# Substitutions in a minibinder against an Atopobium minutum Mrr domain protein

The target was the restriction endonuclease type IV Mrr domain-containing protein from Atopobium minutum.

Target sequence: MSRQRAKGTRFETAIVRWLCSRTNNDGSTIYRKALSGMRDTGDIHIEAHGMIGIIEAKDHKQVAHALVERWQGQTIAERNNAHAEFGLLVIHTAGCGATEKSPTFGRNVVRMTLRDLSRISSAVIRIDGHEDSLWVQITLDDLLTLLED

Starting binder sequence: MSEERRRRRAVQVKIEAIAELLSSAFEILRGRKDARSKEALEEFQILAQILVKIALRAGSGEEITDKDLDTLMKQAKRVAEEYEAAEREEER

A model of the two together, with the target as the first chain:
Amino acid sequence: MSRQRAKGTRFETAIVRWLCSRTNNDGSTIYRKALSGMRDTGDIHIEAHGMIGIIEAKDHKQVAHALVERWQGQTIAERNNAHAEFGLLVIHTAGCGATEKSPTFGRNVVRMTLRDLSRISSAVIRIDGHEDSLWVQITLDDLLTLLED
Amino acid sequence: MSEERRRRRAVQVKIEAIAELLSSAFEILRGRKDARSKEALEEFQILAQILVKIALRAGSGEEITDKDLDTLMKQAKRVAEEYEAAEREEER
Repeated sequence: MSRQRAKGTRFETAIVRWLCSRTNNDGSTIYRKALSGMRDTGDIHIEAHGMIGIIEAKDHKQVAHALVERWQGQTIAERNNAHAEFGLLVIHTAGCGATEKSPTFGRNVVRMTLRDLSRISSAVIRIDGHEDSLWVQITLDDLLTLLED
Repeated sequence: MSEERRRRRAVQVKIEAIAELLSSAFEILRGRKDARSKEALEEFQILAQILVKIALRAGSGEEITDKDLDTLMKQAKRVAEEYEAAEREEER
């Protein structure tokens, strides 16, 4: 495995471990996905409020606007390939830790469409959105709030 | 109890109204490539981000003022009206 792939795999594992520890999840509903055949279905399987979602994780040294737009498109395609109800893009953020034991890990950003946010925010945030291309940004700490409620 | 529940309901109603406005405006404008449409989409994006931050604060129990939500609604309507006015000028 290349150094770049090993780095990405570590970040995916950190996300799963961090989320599971914060939500008392034993890994049954939040886990790293095995490679699927011809179509990518995201890096992580996640369930929230009875809905199935996917997480795409990116850990890159340089994060340009155009690259984020490409990753957002990948996230939507992977959500659709998985027949998932929501898709999250987690990006390792400059100045934040990349491992689950880092005190700043929760500051890493999560991007999602407003539509998908409204699907997982039923008890905390209720936004009735129809548009699948309006993207918003929260943190992993914020995501915990959405998952718990 | 009744007053606090009524206040939370009013905040939620305003949040939903703003979200509906932004979502509808974005749906109408998406895919358009002219500079004016792109500029409006960027402004709606900024407002959507502000709305989400307010909604998360409200969900965590923080007090959200009606003024903050009314200002956001006015800004969303202003962007929509400015775009529509510019659209009418170009159609002549």

All structures and binding outcomes described here were predicted computationally rather than measured.

## 1. E16I and E20G

Together, E16I and E20G in the binder's first helix had essentially no predicted effect. E16 had rested against target R126; in a shifted pose, I16 lay against target S118 and A123. Glycine removed the like-charge pairing of E20 with target D128 and only grazed target L114. Binder R5 gained a salt bridge to target E148, but binder F26 left target E131, S133 and L134. Gains and losses may have cancelled, and the starting design was kept.

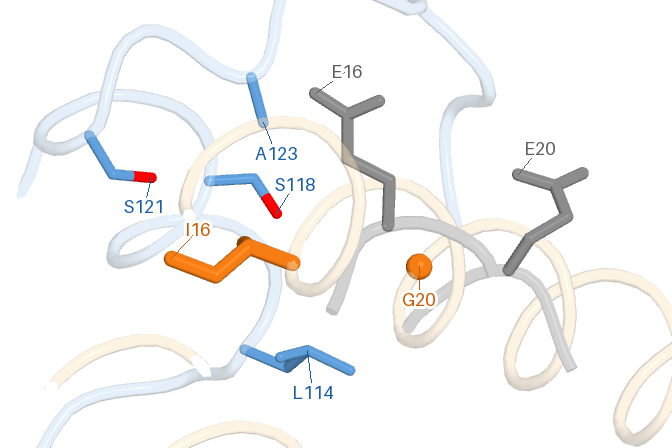
E16I and E20G near target L114, S118, S121 and A123, with the old binder overlaid on the new pose (old side chains gray, new ones orange, target residues blue). Each close-up shows one of several predicted models, with close polar atoms joined by dashes; a bond that most other predictions lack is treated as absent in the text.

## 2. Q45L and A55W

The mutant carrying Q45L and A55W, both in the second helix, was expected to be a much weaker binder. Q45 had hydrogen-bonded to the backbone of target W135, and A55 had touched target I125. The mutant could not be placed reliably on the target. A leucine side chain cannot hydrogen-bond, and tryptophan may have been too bulky, but the pair did not separate these explanations.

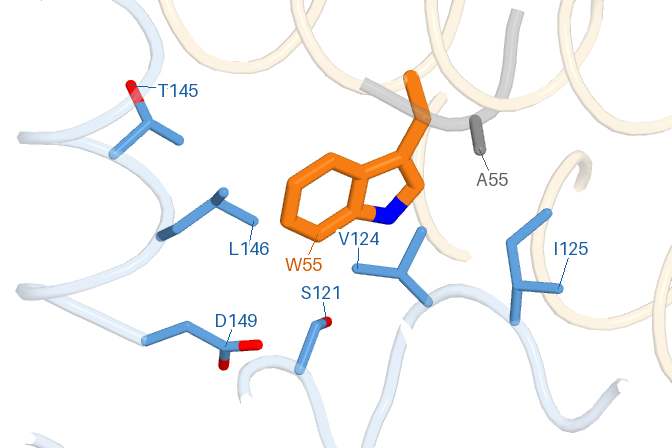
A55W near target S121, V124, I125 and L146.

## 3. L56A

The predicted effect of L56A was strongly negative. This second-helix leucine had nestled against target I138, D142 and L146, and with alanine no dependable pose emerged. Shortening the side chain probably removed a hydrophobic anchor.

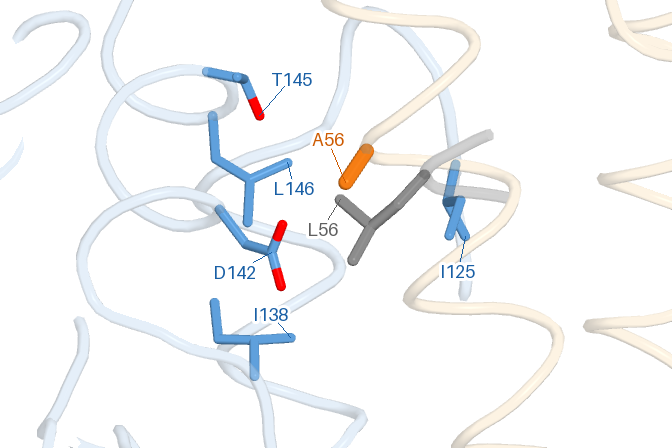
L56A near target I138, D142, T145 and L146.

## 4. A48V

A48V, also in the second helix, was expected to weaken binding greatly. Alanine had sat against target L134, whereas valine met target I127, and binder F26 lost touch with target E131 and S133. The site seemed too tight for a branched side chain.

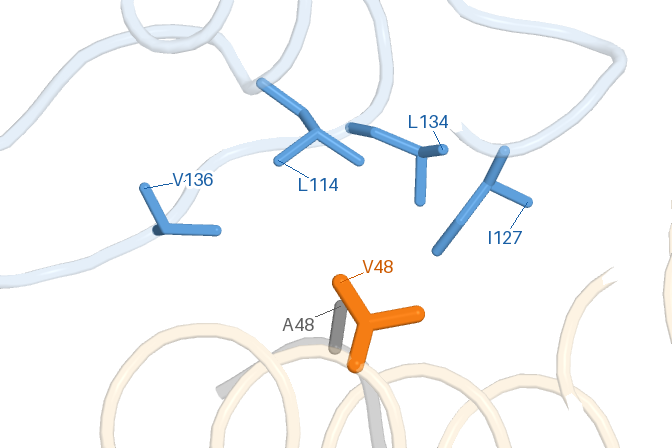
A48V among target L114, I127, L134 and V136.

## 5. A55S

With A55S, the predicted effect was negative. Serine touched target V124 in place of I125, and binder R30 stopped leaning on target E131. A hydroxyl with no added nonpolar surface was perhaps a poor match for these greasy neighbors.

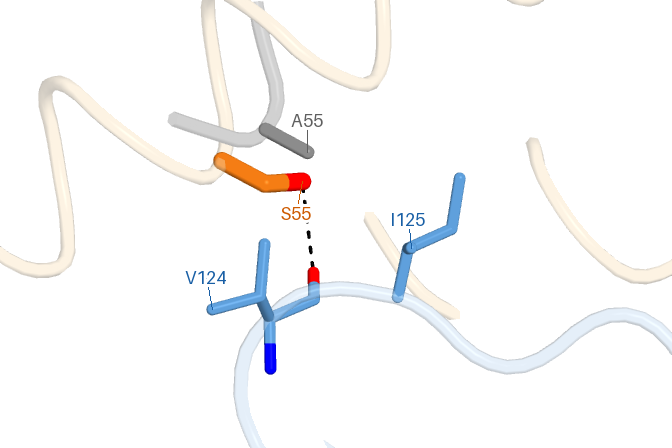
A55S beside target V124 and I125.

## 6. A55T

The A55T mutant was expected to be a stronger binder. The pose shifted, and position 55 exchanged target I125 for L117. In the first helix, Q12 reached target S122 and A19 reached target L114, while E20 left the like-charged target D128 to form a salt bridge with target R115. Binder F26 and R30 gave up their packing against target E131.

Threonine's extra methyl group plausibly supplied a hydrophobic contact that serine could not, without the bulk of tryptophan, though the repositioning may have mattered as much. This became the best design so far.

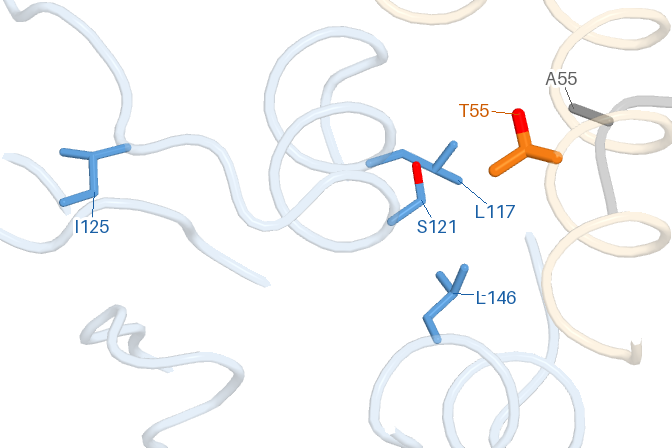
A55T near target L117, S121, I125 and L146.

## 7. F26H and G59K

Adding F26H and G59K had a positive predicted effect. In the first helix, histidine preserved phenylalanine's contacts with target S133 and L134 and added a hydrogen bond to S133. In the second, G59 had only brushed target T145, but lysine lay along target S121 and L146 and hydrogen-bonded to the backbones of S121 and E148. Binder R30 returned to target E131, binder Q49 regained a hydrogen bond to the backbone of target Q137, and binder L56 met target T145.

Both new side chains combined packing with hydrogen bonding, so either could have been responsible. Both were carried forward with A55T as the best design so far.

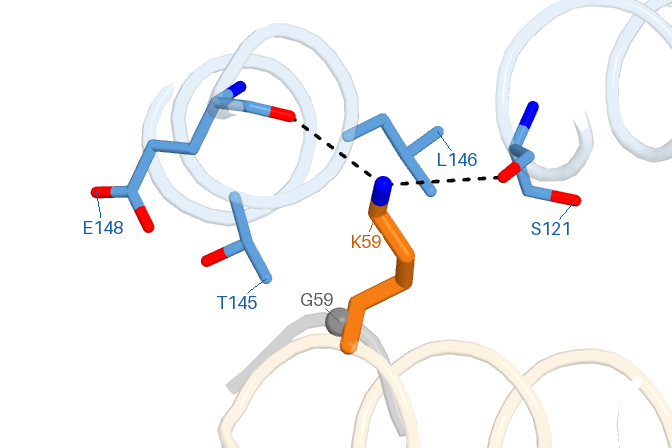
G59K near target S121, T145, L146 and E148.

## 8. E16A and S23H

Combining E16A with S23H in the first helix gave a far weaker predicted binder. E16 had hydrogen-bonded to target S122, while alanine simply touched target I125. S23 had sat against target R115; histidine hydrogen-bonded to that arginine and touched target I127. However, the hydrogen bonds from binder Q12 to target S121 and from binder S24 to target R115 disappeared. Either substitution could have unsettled this helix.

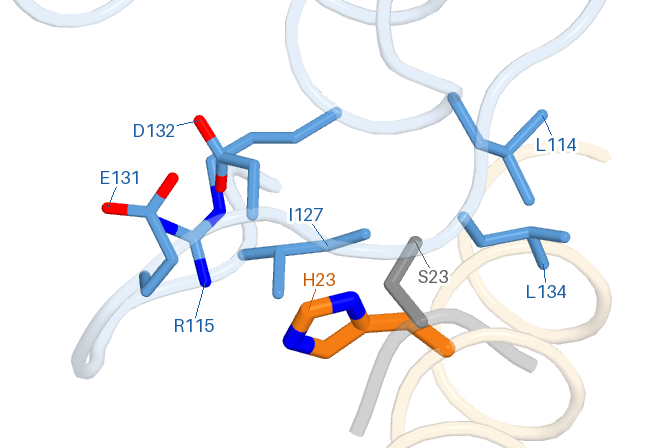
S23H near target L114, R115, I127 and E131.

## 9. A25N and E27A

The predicted effect of A25N with E27A was neutral. Position 25, in the first helix, had no lasting target contact with either side chain. E27 had been close to the like-charged target E131, and A27 instead used its backbone to hydrogen-bond to target S133. Any relief of repulsion may have been offset by the loss of binder Q12's hydrogen bond to target S121. Neither substitution was kept.

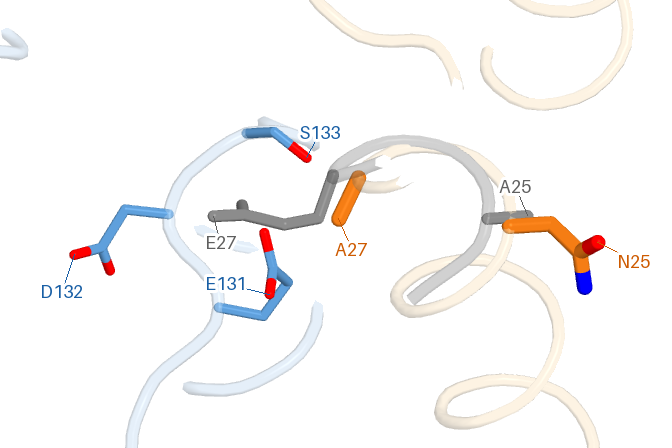
E27A and A25N, with target E131, D132 and S133.

## 10. R88K

R88K left predicted binding about the same. Neither residue at this third-helix position engaged the target consistently, and the positive charge was conserved. Binder E27 came near the like-charged target D132 at no apparent cost. The best design so far was unchanged.

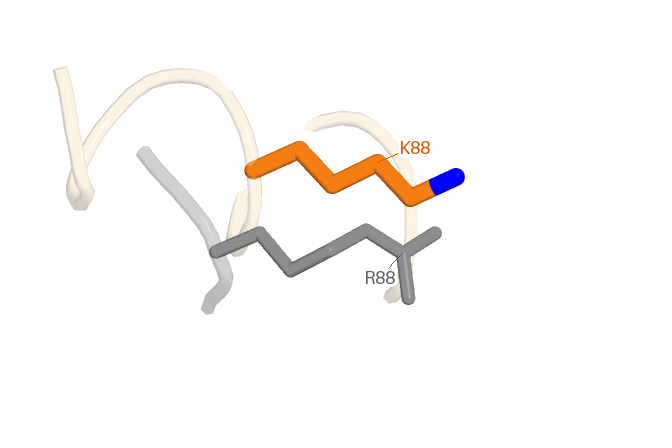
R88K, with no target residue close enough to be drawn.

## 11. S23H

On its own, S23H had a strongly negative predicted effect. Where serine had lain against target R115, histidine touched target E131 and hydrogen-bonded to the backbone of target H130. Binder Q12 lost target S121 and S122, and binder E16 lost its hydrogen bond to S122. The ring probably did not fit in serine's place, and it was sufficient for a drop like that of mutant 8.

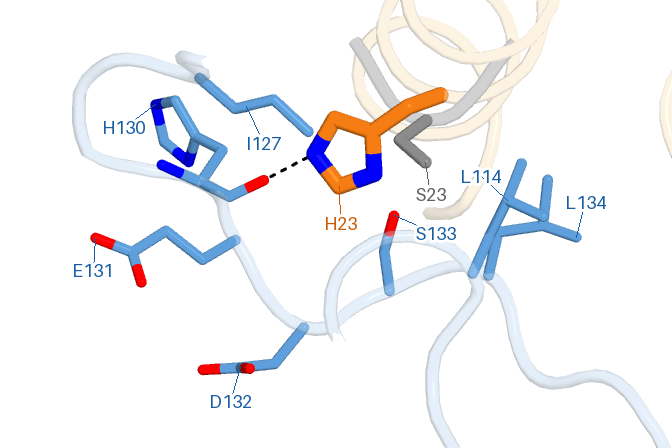
S23H near target I127, H130, E131 and L134.

## 12. S23H and S60A

Paired with S60A, S23H was expected to yield a much weaker binder. Position 60, in the second helix, only skimmed target T145 as either serine or alanine. H23 this time settled against target I127, and binder Q12 and E16 again lost their hydrogen bonds to target S121 and S122. Histidine was the likely cause, given its effect alone.

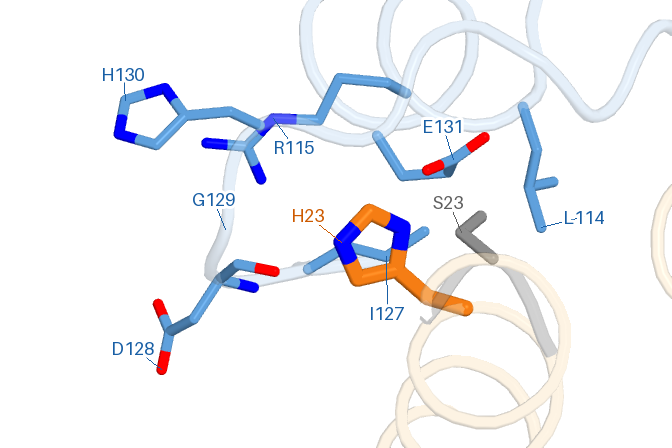
S23H near target L114, R115, I127 and H130.

## 13. Q45D

For Q45D, the predicted effect was sharply negative. Glutamine's hydrogen bond to the backbone of target W135 gave way to a glancing contact with target L134. The binder moved, taking its Q12 from target S121 and S122 to R126. Aspartate is shorter and its side chain cannot donate a hydrogen bond, which may explain why it could not stand in for glutamine.

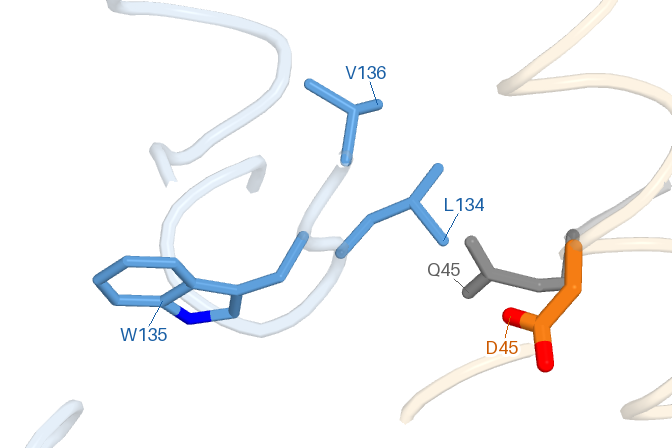
Q45D beside target L134, W135 and V136.

## 14. A17P

The A17P mutant was expected to bind far more weakly. Position 17 had no persistent target contact before or after, yet the pose changed: binder Q12 moved to target R126, and binder E16 lost its hydrogen bond to target S122. Proline lacks the backbone NH that a helix needs, so it probably distorted the first helix.

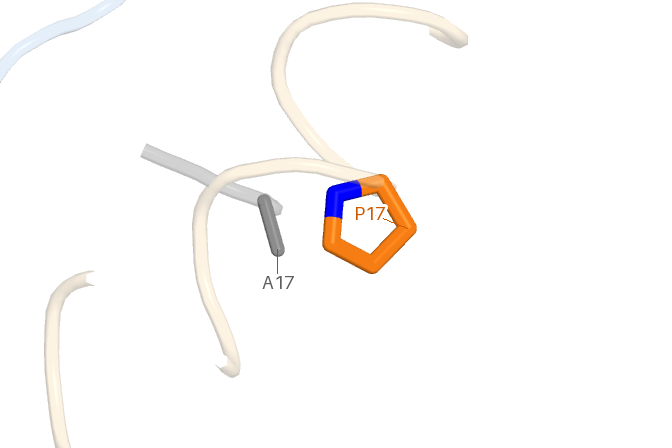
A17P with the old binder overlaid on the new pose and no target residue near enough to show.

## 15. E16A and S24W

E16A together with S24W had a negative predicted effect. E16's hydrogen bond to target S122 was replaced by faint contact with target V124 and R126. S24 had hydrogen-bonded to target R115, whereas tryptophan found no stable partner. Binder A19 left target L114, and binder E20 was again near the like-charged target D128. The lost polar contacts probably loosened the first helix, though neither substitution could be singled out.

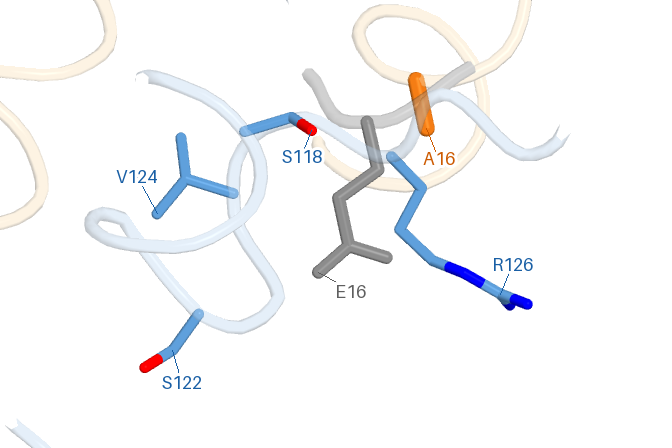
E16A near target S118, S122, V124 and R126.

## 16. L22I and Q45W

A much weaker binder was predicted for L22I with Q45W. In a shifted pose, first-helix position 22 traded target L114 for L134. W45 lay against target V136 and Q137 without glutamine's hydrogen bond to the W135 backbone, and binder Q12 and E16 lost their bonds to target S121 and S122. This matched the other replacements of Q45, although L22I may have contributed.

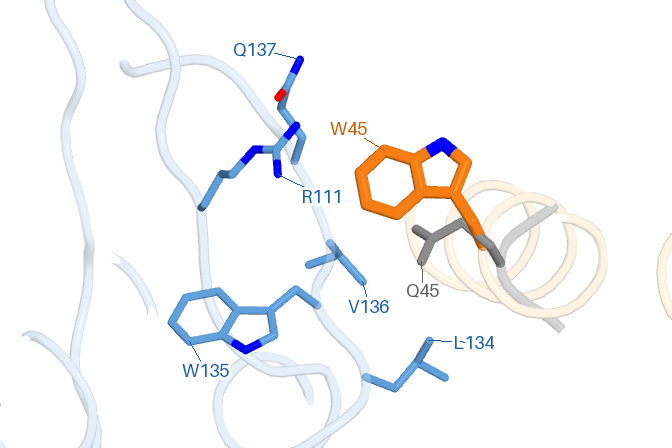
Q45W near target L134, W135, V136 and Q137.

## The final design and what the target wanted

The best design overall was mutant 7, carrying F26H, A55T and G59K. It had a confidently modelled interface and was expected to be a much stronger binder than the starting design.

Final binder sequence: MSEERRRRRAVQVKIEAIAELLSSAHEILRGRKDARSKEALEEFQILAQILVKITLRAKSGEEITDKDLDTLMKQAKRVAEEYEAAEREEER

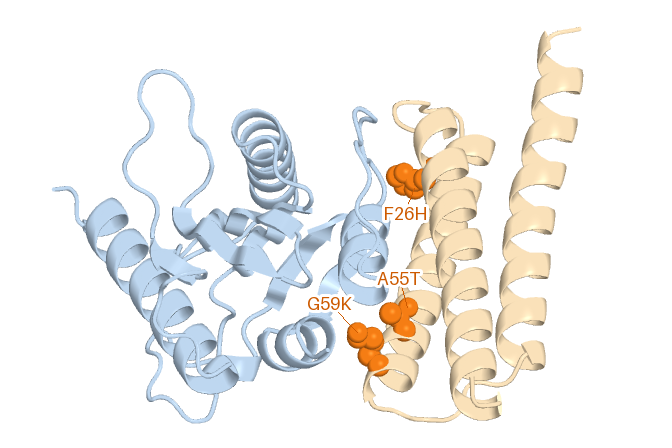
The whole final complex, with the target pale blue, the binder pale orange and side chains differing from the start as orange spheres.

The predictions favored a closely fitted hydrophobic center on the binder's second helix: a small A48 against target L134, V52 against L117 and V136, threonine at 55 against L117, and a full-sized L56 against D142, T145 and L146. Binder A19, L22 and L51 covered target L114.

Around that center, they favored hydrogen-bonding side chains. Binder Q45 and Q49 reached the strand backbone at target W135 and Q137. Binder H26 and K59, tested only as a pair, bonded to target S133 and to the backbones of S121 and E148, respectively. On the first helix, Q12 and E16 engaged target S121 and S122, while E20, a small S23 and S24 met target R115.

The predictions argued against enlarging binder positions 23 or 48, trimming L56, placing serine at 55, replacing Q45 or putting proline in the first helix. New contacts seldom compensated when those around target S121 and S122 were lost.